# A minibinder on the strand and helices of a HotDog domain

The surface this binder covers combines a β-strand, available for backbone pairing, with neighbouring helices and loops that carry both hydrophobic and charged side chains. It belongs to an acyl-CoA thioesterase-like N-terminal HotDog domain-containing protein from Rhodobium.

Target sequence: MTVCLPELERANDLLAASPFAHWLRTEAVEAHGRIAVRMHVDEHHIGNPFLRAVQGGIVASLMDYAASLTLSLYLGRAELLRPLSVNVSYLRSVRDRDCLADAQIVRLGRRVATLTTRAWQDDAEKPCAVSQYTFVLS

Starting binder, 80 residues: MKIIQVSMNYALKIFKFTFSNGTYVIVTVLSKDNFLVEAYDKKGKKLKSREAKPKNGYVYLEYGARLPFTDRPYEIFFKN

Initially, the binder's first strand and adjoining loop run along target residues L84 to Y90, while R72 in its C-terminal helix reaches target F20, D64 and Y65. All structures and outcomes here come from computational prediction, not measurement. Each candidate is made from the current lead and compared with it.

## The paired strand

The N9L variant is predicted to underperform the starting design by a wide margin. Binder N9, in the first strand, only grazes target L84 and S85, yet with leucine there is no reliable bound arrangement. Such light contacts do not explain the loss, and the starting design stays.

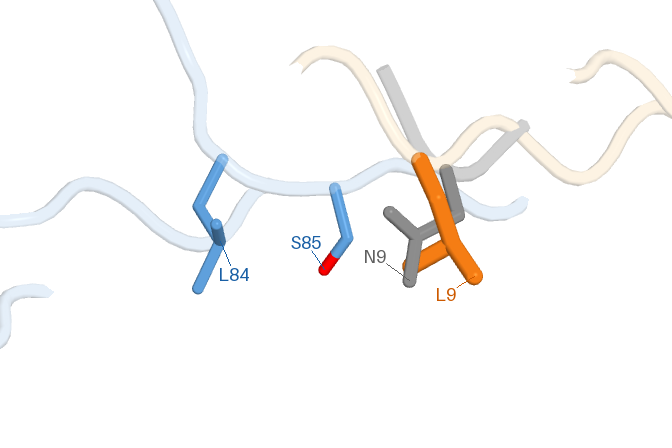
N9L beside target L84 and S85, with the old side chain gray, the new one orange and target residues blue. Dashes in these pictures mark polar contacts in a single prediction; the discussion ignores those that don't recur across predictions.

V6A leaves the design a stronger predicted binder and becomes the current lead. Valine in this strand position makes a backbone hydrogen bond with target V88 and packs against target Y90. Alanine keeps the bond and gives up the packing, so a smaller side chain may let the strands settle together more easily.

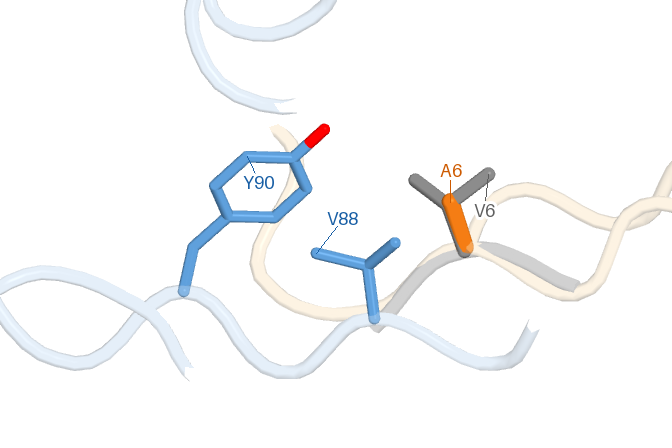
V6A with target V88 and Y90.

## The binder's helix

For the I76R variant, the modelled interface binds about as well as the current lead's. Helix residue I76 has no consistent target contact, whereas arginine forms a salt bridge with target D64. The charges are complementary, but burying them costs interactions with water, which may offset the gain. The substitution is not kept.

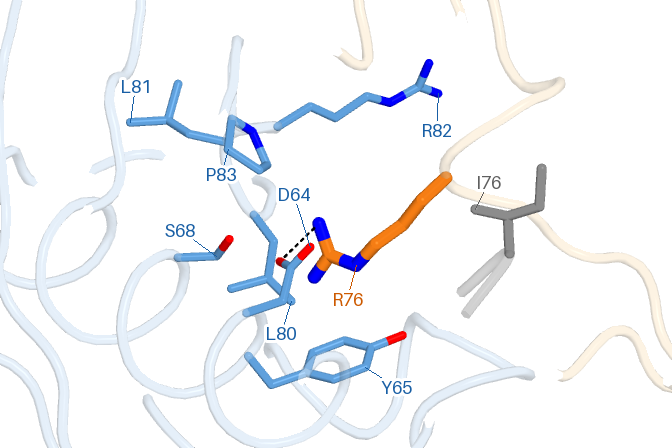
I76R with target residues including D64, Y65, S68 and R82.

The E75G variant's predicted binding parallels that of the current lead, which stays. Neither glutamate nor glycine holds a steady target contact from this helix position. Glycine generally destabilizes helices, but no cost is apparent in this comparison.

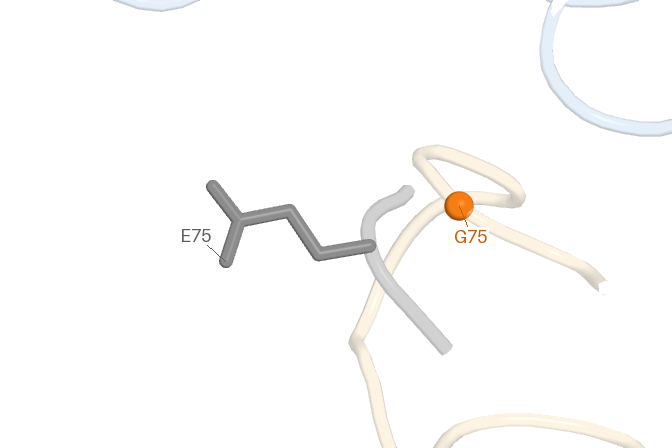
E75G, with no target residue near enough to be drawn.

Y74P leaves the design an equally good binder in the prediction and is also set aside. Neither residue engages the target consistently. Proline is often tolerated near the start of a helix, where its missing backbone NH matters less, and that may apply here.

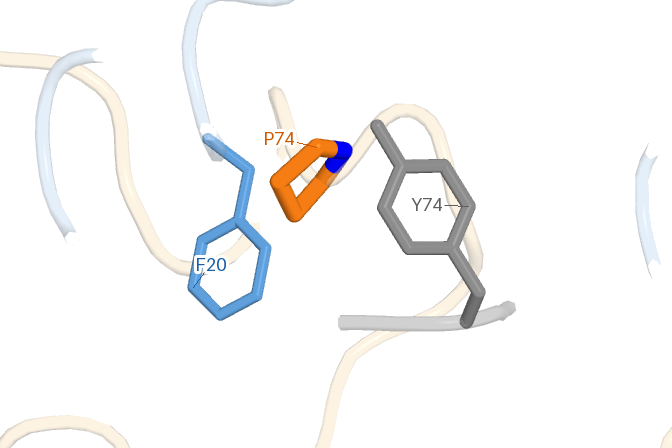
Y74P with target F20.

## The strand and its flanking contacts

For the N9Y variant, the interface is predicted to bind worse, so the current lead stays. Tyrosine packs against target S85, where asparagine only brushes it and target L84. The added contact brings no benefit. Since leucine also fares badly, this position may favor asparagine's compact, polar side chain or the backbone shapes it allows.

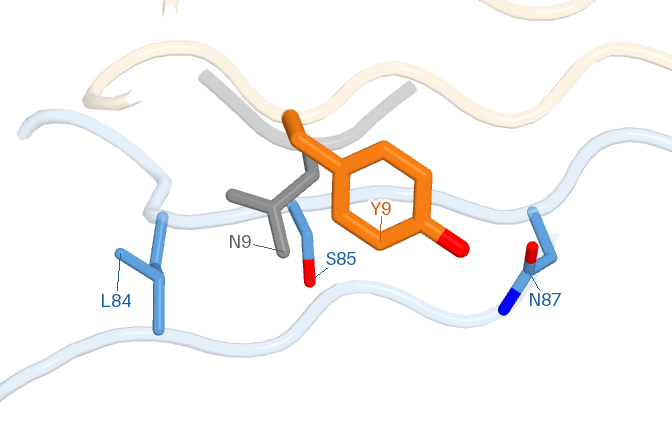
N9Y with target L84, S85 and N87.

The A6I/S7A/F78Y variant falls far below the current lead in predicted binding and is dropped. In the lead, binder A6 pairs with the backbone of target V88, binder S7 hydrogen-bonds to target N87, and F78 in the binder's helix has no steady contact. The candidate has no dependable placement on the target. Renewed bulk at position 6 and loss of the serine hydroxyl are plausible causes, but the three effects cannot be separated.

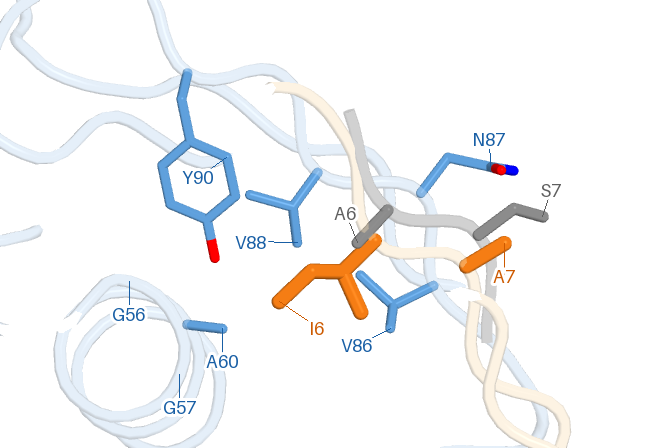
A6I/S7A with target residues including V86, N87, V88 and Y90.

A11R/R72W makes a stronger predicted binder, and both substitutions carry forward. In the loop after the binder's first strand, arginine packs against target L84, which alanine scarcely reaches. Binder R72 has by now lost its starting contacts and merely sits near the like charge of target R82. Tryptophan removes that pairing and packs on target F20. Better packing and less repulsion could both help, though neither substitution is tested alone.

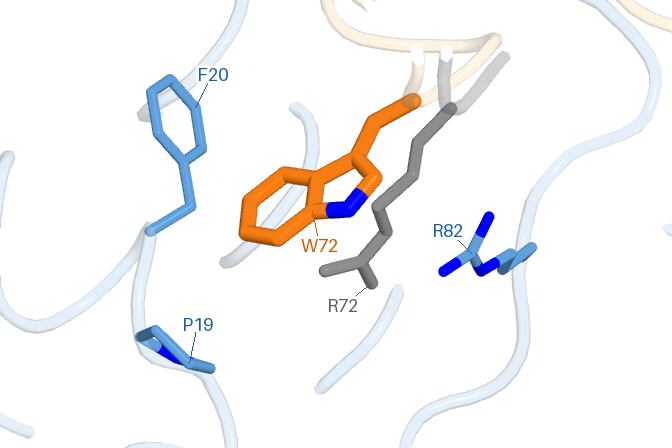
R72W with target P19, F20 and R82.

For the A6D/E75L variant, the computed interface binds worse, and the candidate is rejected. Aspartate keeps the backbone bond to target V88, packs on target V88 and Y90, and hydrogen-bonds to Y90. Binder E75 rests against target F20 in the current lead, a contact leucine loses. That loss could be responsible, as could crowding a charge between the strands.

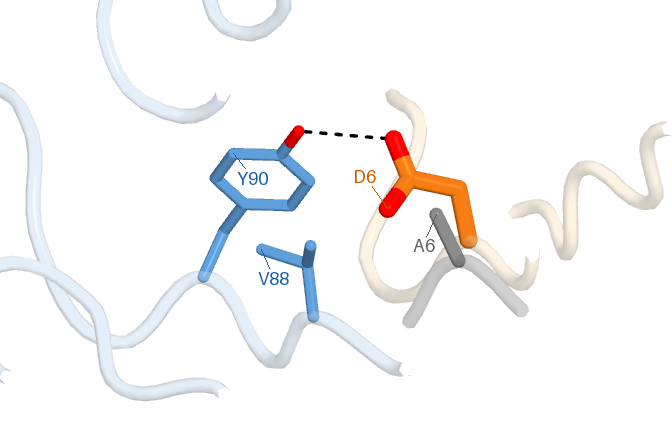
A6D with target V88 and Y90.

The I4F/R11L/Y74W variant is predicted to underperform the current lead severely and is discarded. Binder F4 retains the backbone bond to target Y90, binder L11 still packs on target L84, and position 74 remains without a steady contact. The binder shifts on the target, but these preserved contacts do not reveal which substitution does the damage.

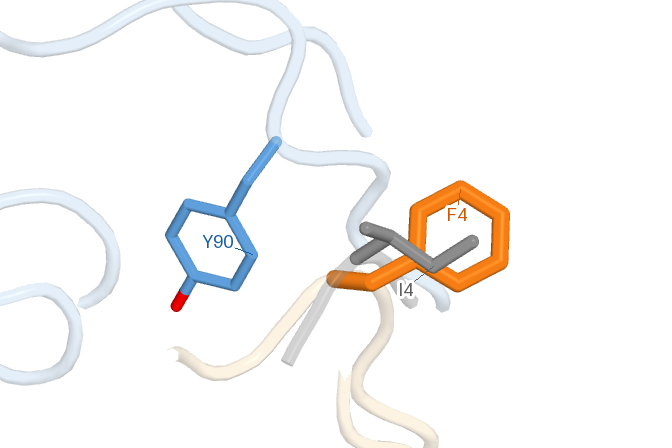
I4F with target Y90.

## The binder's loops

I3A/Y74E/K79P leaves the design a weaker predicted binder, so none of these substitutions is retained. Near the binder's N-terminus, alanine loses most of isoleucine's packing on target Y90. Binder E74 stays uninvolved, while P79 lightly touches target R82 from a previously unengaged loop position. As the binder shifts, its Y10 gains a hydrogen bond to target D64 and its S7 loses the one to target N87. Reduced cover of the Y90 ring may contribute, although it is not isolated.

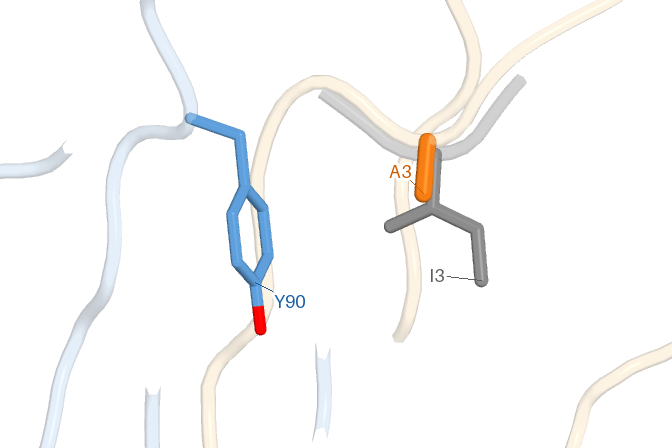
I3A with target Y90.

For the Y10L variant, the interface is expected to bind worse, and the tyrosine stays. From the loop after the first strand, binder Y10 packs along target P83, L84, S85 and V86. Leucine preserves the backbone bond to L84 and packing on P83 and L84, but loses the rest, and the binder moves. The broad aromatic ring probably covers this stretch better.

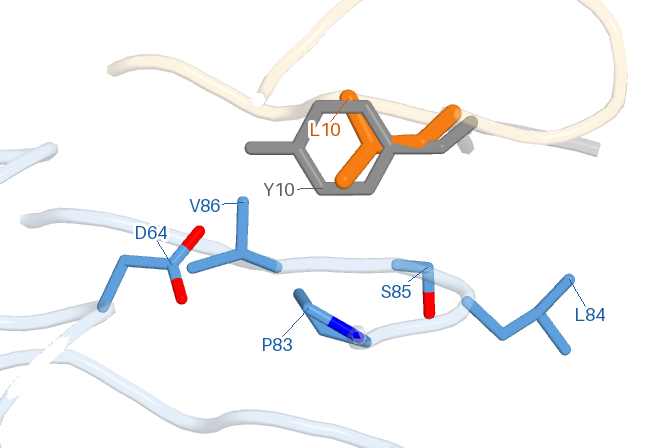
Y10L with target D64 and P83 through V86.

The K79E variant outperforms the current lead in predicted binding and replaces it. Lysine in the binder's C-terminal loop has no consistent partner, whereas glutamate packs against target G47. Binder F77 also gains packing on target F20 and W23. No new salt bridge appears, so the benefit may come from seating the nearby helix against those aromatic rings.

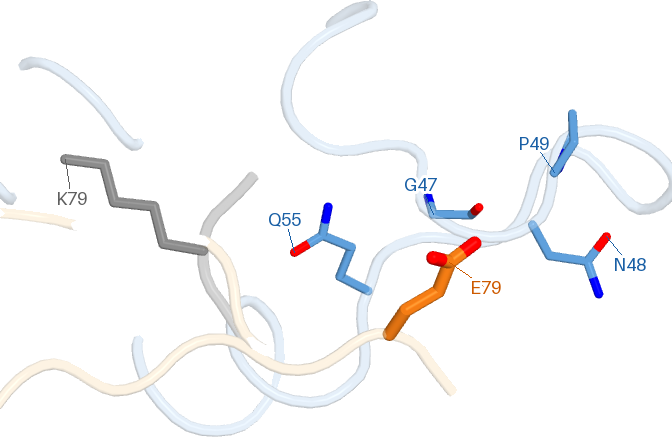
K79E with target G47, N48, P49 and Q55.

## The strand and the aromatic patch

I4G/S7L/F77W leaves the design a far weaker predicted binder, with no trustworthy bound structure, and is not adopted. In the current lead, binder I4 pairs with the backbone of target Y90, binder S7 bonds to target N87, and binder F77 packs on target F20, W23 and I58. Glycine could loosen the strand, leucine cannot make serine's side-chain bond, and tryptophan could overfill the patch. Any of these might contribute.

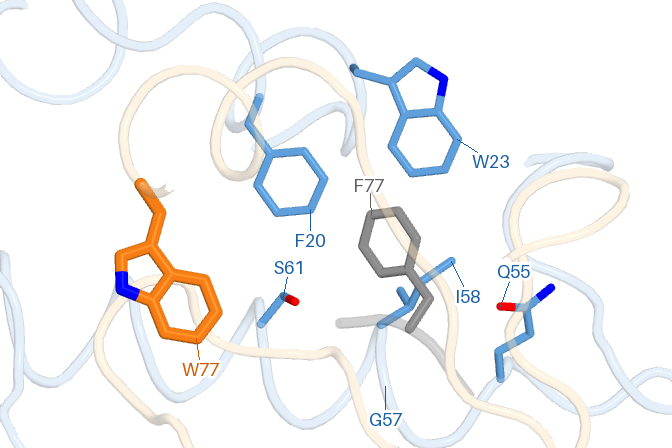
F77W with target residues including F20, W23 and I58.

For the Q5P variant, the interface is predicted to bind far worse, leaving the current lead in place. Binder Q5 makes only glancing contact with target V88, S89 and Y90, but it lies between two residues whose backbones pair with the target. With proline, no convincing complex emerges. Its constrained ring and missing NH probably disrupt the strand.

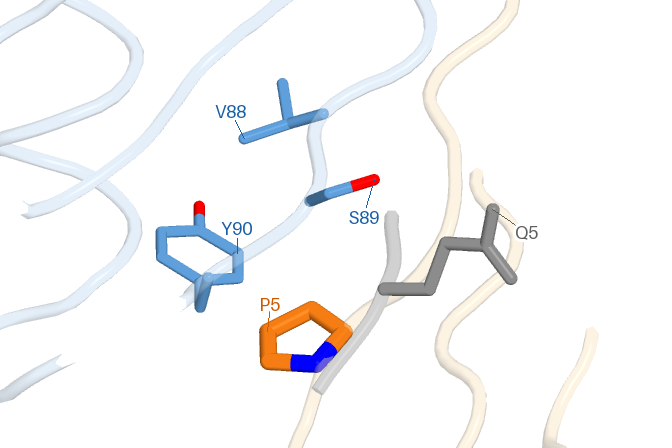
Q5P with target V88, S89 and Y90.

The P73F/E75H/I76R variant outperforms the current lead in predicted binding, and all three helix substitutions are kept. Binder F73 packs on target F20, where proline has no steady contact. Binder H75 trades glutamate's packing on F20 for a hydrogen bond from its backbone to target R82. Binder I76 only skims target G57, but arginine forms a salt bridge with target D64 and packs on target F20, Y65 and R82. It also hydrogen-bonds to target S68 and the L81 backbone, and through its own backbone to R82, despite their like charges.

The binder shifts as well. Its Y58 gains contacts with target W23 and the H44 backbone, and its G64 bonds to target Q55. Binder S7 loses target N87, and binder F77 leaves target F20 and W23. Because I76R alone makes little difference in an earlier lead, any benefit from it probably depends on its surroundings.

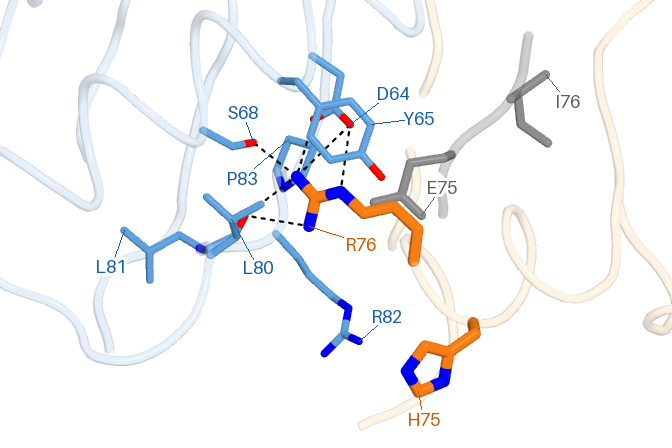
I76R/E75H with target residues including D64, Y65, S68, L81 and R82.

## The assembled interface

This candidate is the best overall, carrying V6A/A11R/R72W/P73F/E75H/I76R/K79E. Its interface is confidently modelled, and its predicted binding is far better than the starting design's.

Final binder: MKIIQASMNYRLKIFKFTFSNGTYVIVTVLSKDNFLVEAYDKKGKKLKSREAKPKNGYVYLEYGARLPFTDWFYHRFFEN

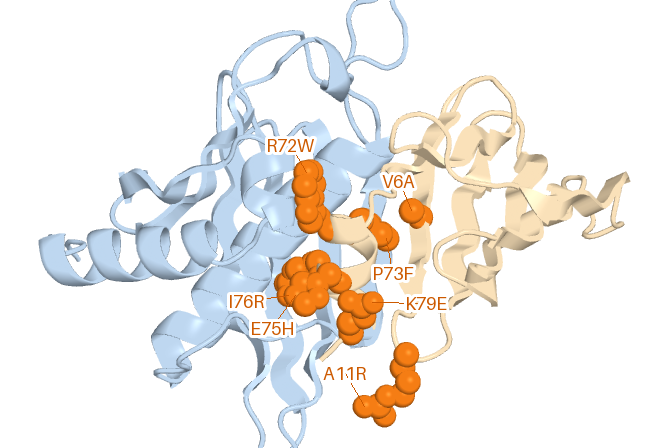
The final complex, with the target pale blue, the binder pale orange and side chains that differ from the start as orange spheres.

## What this target wants

The predictions favor an intact binder strand and loop, with positions 4, 6, 8 and 10 pairing with the backbones of target Y90, V88, V86 and L84. They prefer a small alanine at binder position 6, asparagine at 9 and a broad tyrosine at 10. Binder I3, M8 and R11 add packing along this stretch.

On the target's helices, the favored design places aromatic binder residues 72 and 73 against target F20, and binder Y58, P68 and T70 against target W23. Binder R76 meets target D64 and its polar neighbours, with binder F77 packing alongside. Glutamate is preferred to lysine at binder position 79, although its contacts change as the binder shifts. The support for positions 11, 72, 73, 75 and 76 comes only from combined substitutions.

The predictions argue against proline at binder position 5, leucine or tyrosine at 9, and leucine at 10, and they suggest caution with bulk at 6. An added contact does not by itself improve predicted binding, and a residue that hardly meets the target can still matter greatly.